Engineer: The target is an Hpt domain-containing protein: MSAIDPEIAGQLATDLPRDVFRTIVQTFEVDLARLVSEMIAAVKANDLEEYRRGAHGLAGAAGAIGARDLERAARRAMDPKDQTPPVTMIRDIGSLAQAALTELSALAREG

The starting nanobody is: QVQLQESGGGLVQAGGSLRLSCAASGNASSNDIMGWYRQAPGKEREFVAAITYNGNTFYADSVKGRFTISRDNAKNTVYLQMNSLKPEDTAVYYCASLNTRYWGQGTQVTVSS

How does it sit?

Analyst: All structures and binding effects here are computed, not measured. Numbering is sequential along each chain, not by an antibody scheme. The nanobody covers a mostly helical surface. Its I33 meets target L12 and F28, while its F47 and L98 share target L16. Its Y53 and N54 hydrogen-bond to target D31, and its Y37 to the backbone of target D15.

Engineer: Does a mutant with F to W at position 58 and N to I at position 99 retain less affinity than the start, our reference?

Analyst: F58 in CDR2 lies against target V20, T23 and I24, and N99 in CDR3 hydrogen-bonds to target A64's backbone. Yes, it is predicted to retain far less. No reliable pose emerges to show which mutation is responsible.

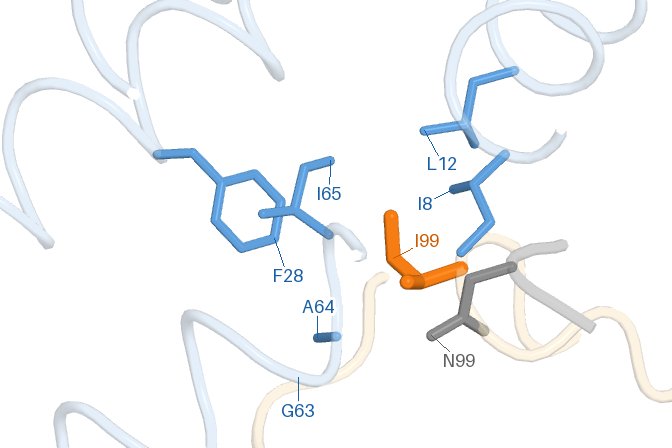
N to I at position 99 near target G63 and A64, with the old side chain gray, the new orange and target residues blue. Each close-up shows one of several predicted models, with close polar atoms joined by dashes; the text follows the consensus of the predictions, so the two can differ.

Engineer: Estimate the effect of I to K at position 33, Y to M at position 53 and R to N at position 101.

Analyst: I33 in CDR1 touches target L12 and F28, Y53 in CDR2 meets target F28, D31 and A61, and R101 in CDR3 touches target Q11. Predicted binding is greatly impaired. The placement is uncertain, but lysine may be costly in that hydrophobic patch.

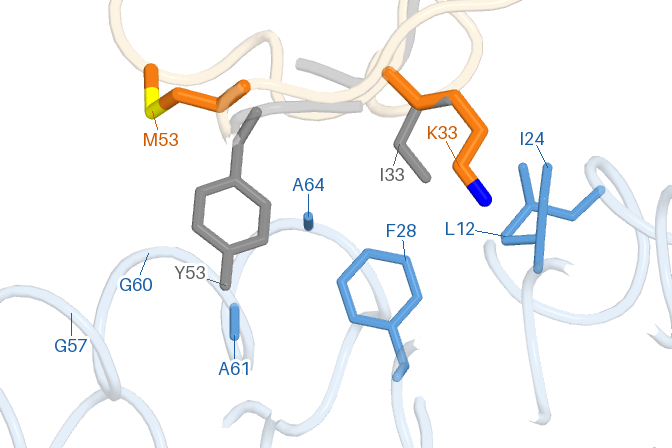
I to K at position 33 and Y to M at position 53, overlaid on the reference pose near target L12 and F28.

Engineer: Is binding enhanced by I to L at position 33, L to P at position 98 and N to W at position 99?

Analyst: I33 contacts target L12 and F28, while CDR3's L98 and N99 contact target L16 and A64 respectively. No, predicted binding is sharply diminished, with no dependable pose. Proline might distort CDR3, or tryptophan might crowd it.

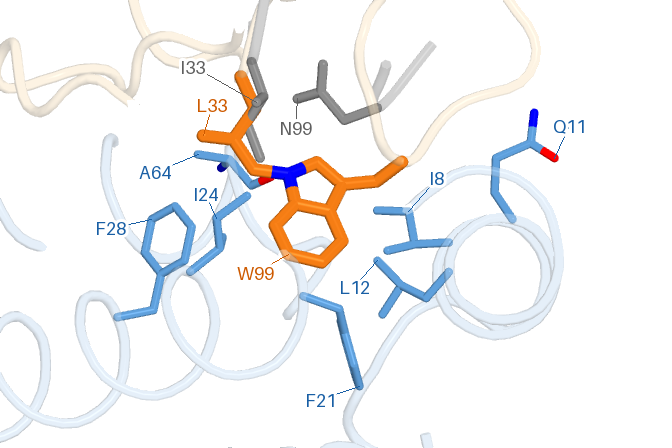
N to W at position 99 and I to L at position 33, near target L12, F28 and A64.

Engineer: Do I to N at position 33 and F to V at position 58 cost us anything?

Analyst: I33 covers target L12 and F28, and F58 covers target V20, T23 and I24. Yes, predicted binding falls. N33 only grazes target L12 and A64, and V58 misses target I24, so reduced hydrophobic packing is a plausible cause.

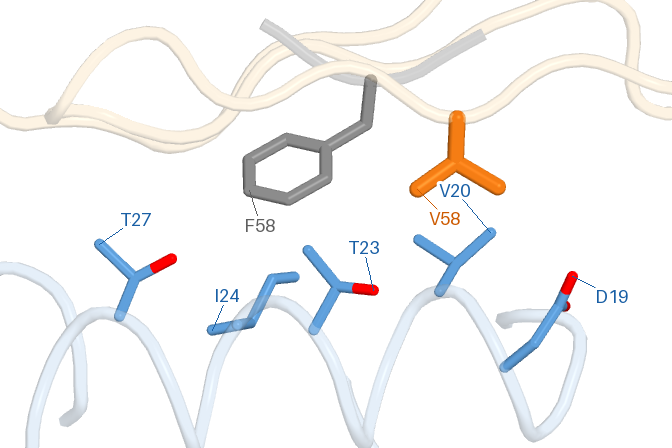
F to V at position 58, near target V20, T23 and I24.

Engineer: What happens with N to L at position 31, I to L at position 33 and N to L at position 54?

Analyst: In CDR1, N31 touches target G60 and I33 touches target L12 and F28; CDR2's N54 hydrogen-bonds to target D31. Predicted binding improves, making this the reference. L31 has no stable contact, L33 meets target L12, and L54 rests on target D31. The pose shifts, bringing binder D32 onto target G60 and A64 and binder N56 onto target T27, while binder Y53 and N99 lose hydrogen bonds. The new seating may explain the gain.

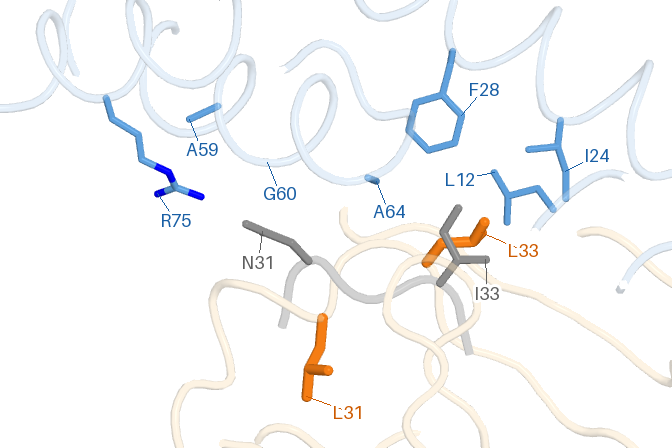
I to L at position 33 and N to L at position 31, near target L12, F28 and G60.

Engineer: Do we retain less affinity with Y to W at position 53, L to N at position 54 and F to D at position 58?

Analyst: Y53 now just brushes target H56, L54 meets target D31, and F58 covers target T23, I24 and T27. Yes, far less is predicted. In a shifted pose, W53 gains packing and a hydrogen bond to target D31, but N54 hardly engages and D58 approaches target D19. Charge repulsion and the lost ring may outweigh the gains.

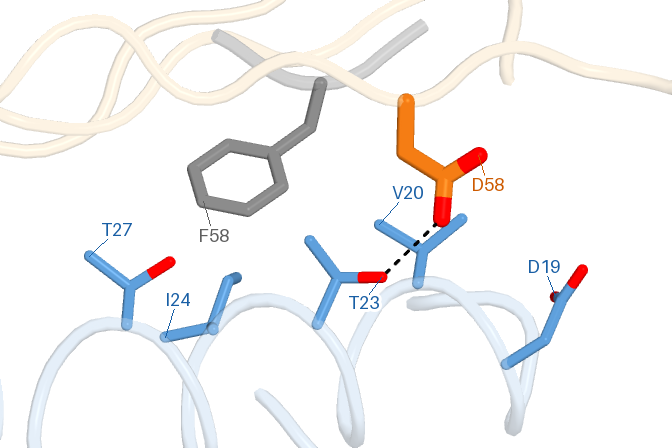
F to D at position 58, near target D19, V20 and T23.

Engineer: Estimate whether N to R at position 99 with R to G at position 101 improves, impairs or maintains binding.

Analyst: N99 touches target A64, while R101 touches target Q11 and now forms a salt bridge with target D15. The pair is expected to impair binding. R99 bridges to target E71, though near the like-charged target R68. G101 gives up the original bridge, which may cost more.

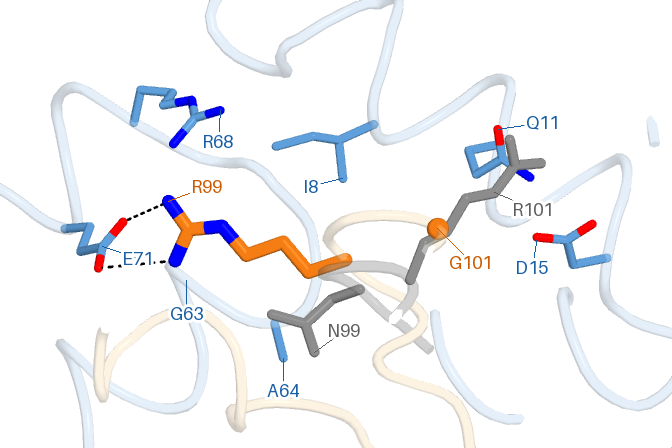
N to R at position 99 and R to G at position 101, near target D15, R68 and E71.

Engineer: Is binding enhanced by D to N at position 32, L to E at position 98 and R to T at position 101?

Analyst: D32 in CDR1 hydrogen-bonds to target A61's backbone, L98 touches target L16, and R101 pairs with target D15. No, modelled binding is greatly diminished. No pose is trustworthy, but a more negative CDR3 probably suits that acidic and hydrophobic stretch poorly.

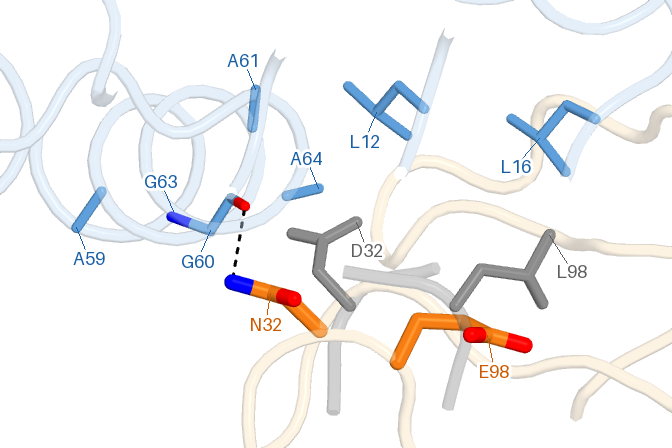
D to N at position 32 and L to E at position 98, near target L16, G60 and A61.

Engineer: Is there a cost to L to V at position 33, N to D at position 56 and Y to N at position 59?

Analyst: L33 touches target L12. In CDR2, N56 meets target T27 and hydrogen-bonds to target D31, and Y59 skims target V20. Yes, a large loss is predicted. V33 switches to target F28, N59 makes no lasting contact, and D56 sits near target D31, plausibly turning a hydrogen bond into repulsion.

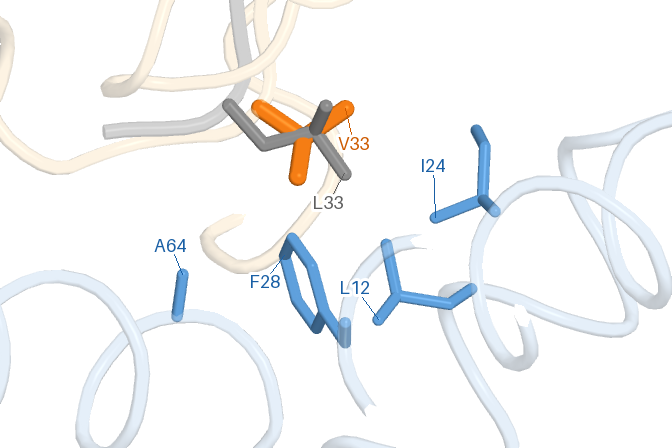
L to V at position 33, near target L12, I24 and F28.

Engineer: What happens if we go with D to L at position 32 and L to G at position 54?

Analyst: D32 engages target G60, A61 and A64, and L54 leans on target D31. Predicted binding gets weaker. L32 meets target G63 and A64 without the hydrogen bond to target A61, and G54 loses steady contact. Binder Y37 also loses its hydrogen bond; any of these losses could contribute.

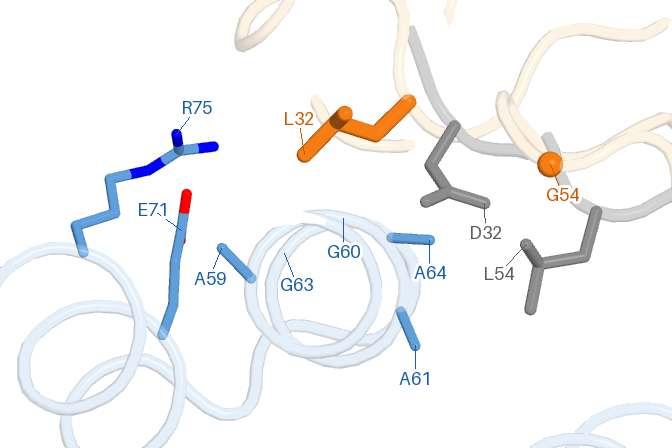
D to L at position 32 and L to G at position 54, with target G60, G63 and A64.

Engineer: Does a mutant with L to Y at position 33, N to Y at position 56 and R to K at position 101 retain less affinity?

Analyst: L33 contacts target L12, N56 contacts target T27 and D31, and R101 contacts target Q11 and D15. Yes, computed affinity is far lower. The tyrosines may be too bulky, though without a credible pose that is conjecture.

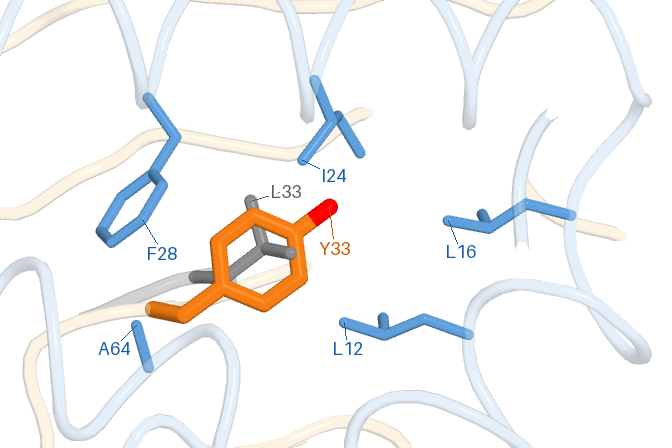
L to Y at position 33, near target L12, I24 and F28.

Engineer: Estimate the effect of S to R at position 29, T to N at position 52 and N to K at position 99.

Analyst: S29 in CDR1 grazes target R75, T52 in CDR2 touches target F28, and N99 touches target A64. Binding is expected to be roughly maintained, and the reference stays. R29 bridges to target E71 but nears target R75, K99 hydrogen-bonds to target G63's backbone, and N52 leaves target F28. Gains and losses may cancel.

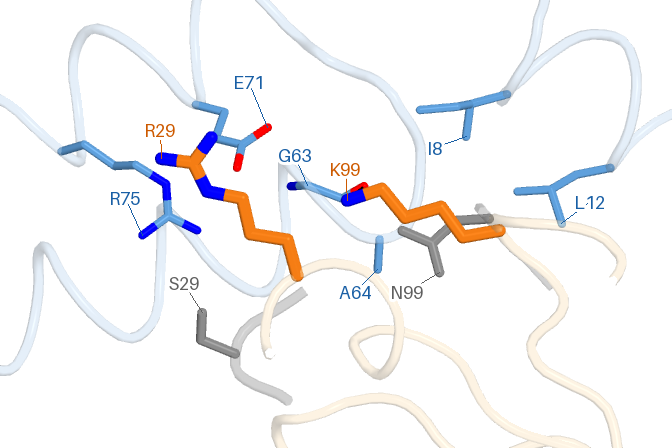
N to K at position 99 and S to R at position 29, near target G63, E71 and R75.

Engineer: Is binding enhanced by D to Y at position 32 and T to I at position 52?

Analyst: D32 engages target G60, A61 and A64, and T52 meets target F28. Yes, predicted binding is enhanced, and this becomes the reference. Y32 spreads over target F28, G60, A61 and A64, while I52 keeps contact with target F28. Glycine and alanine leave a helix face open, which likely suits a ring, and isoleucine offers a more hydrophobic partner. Neither mutation is tested alone.

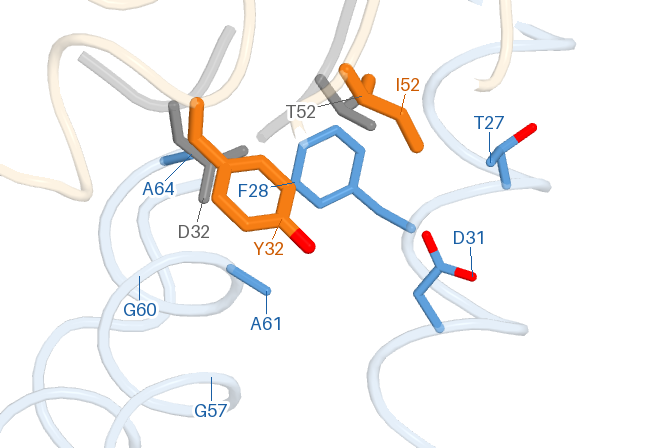
D to Y at position 32 and T to I at position 52, near target F28, G60 and A61.

Engineer: Do I to K at position 52, N to E at position 99 and R to N at position 101 cost us anything?

Analyst: I52 touches target F28, N99 again hydrogen-bonds to target A64's backbone, and R101 pairs with target D15. Yes, the predicted cost is large. K52 gains a salt bridge with target D31, but E99 loses the backbone bond and N101 loses its bridge. Those CDR3 losses may dominate.

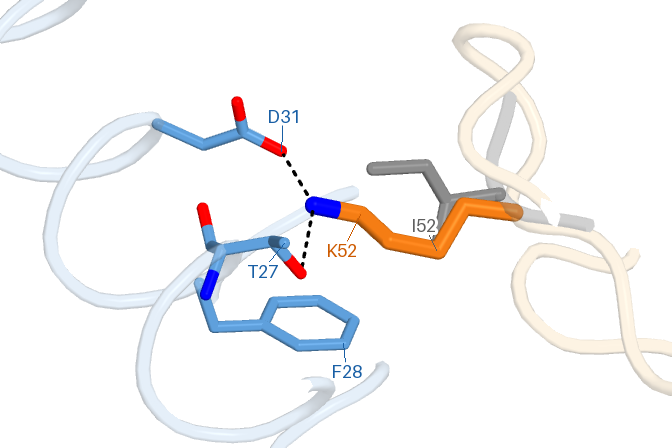
I to K at position 52, near target T27, F28 and D31.

Engineer: What happens with F to L at position 58 and L to W at position 98?

Analyst: F58 covers target T23, I24 and T27, while L98 now only brushes target L12 and L16. Modelled binding gets much weaker. W98 reaches target L16, but L58 loses target T27, and the pose shifts, taking binder Y32 off target F28 and A61. The altered bulk may unseat the nanobody.

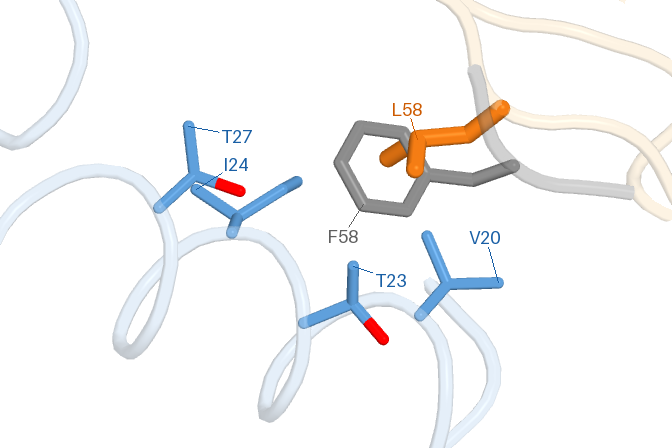
F to L at position 58, near target T23, I24 and T27.

Engineer: Do we retain less affinity with N to S at position 56 and N to R at position 99?

Analyst: N56 rests on target T27, and N99 hydrogen-bonds to target A64's backbone. No, this mutant is predicted to hold more and becomes the reference. S56 scarcely reaches target T27. R99 lies against target I8 and A64 and hydrogen-bonds to target G63's backbone, despite nearby target R68, while binder L98 settles onto target L12 and L16. Arginine's reach may help here; the earlier R99 mutant lacked R101, among other differences.

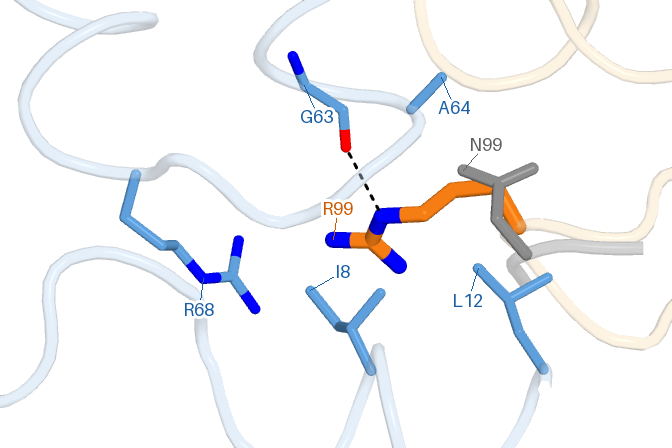
N to R at position 99, near target I8, G63, A64 and R68.

Engineer: Which design is best overall?

Analyst: That last mutant, with a confidently modelled interface and far better predicted binding than the start: QVQLQESGGGLVQAGGSLRLSCAASGNASSLYLMGWYRQAPGKEREFVAAIIYLGSTFYADSVKGRFTISRDNAKNTVYLQMNSLKPEDTAVYYCASLRTRYWGQGTQVTVSS

It carries forward L31, Y32, L33, I52, L54, S56 and R99.

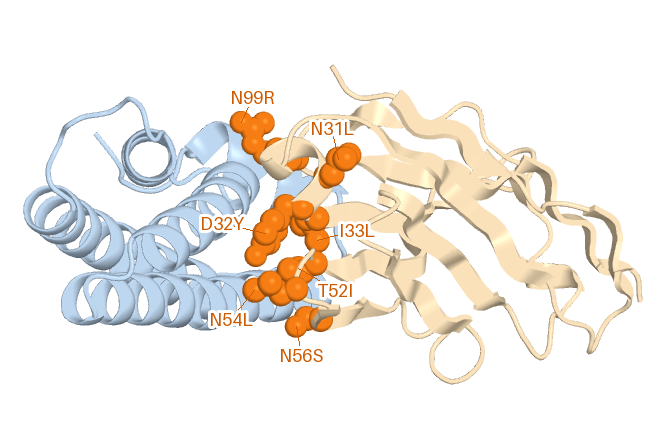
The final complex, target pale blue and binder pale orange, with side chains that differ from the start as orange spheres.

Engineer: What does this target want from a binder?

Analyst: The predictions favor a fitted hydrophobic face: binder Y32 over target G60, A61 and A64, I52 against target F28, F58 along target T23, I24 and T27, and F47 and L98 around target L16, with leucine at binder positions 33 and 54. They also favor binder Y37 and R101 holding target D15, and R99 reaching target I8 and G63.

Because mutations come in groups, individual roles are inferred. Still, the predictions argue against replacing binder F58, L98 or R101, putting polar or aromatic side chains at binder position 33, or adding acids near target D19 and D31.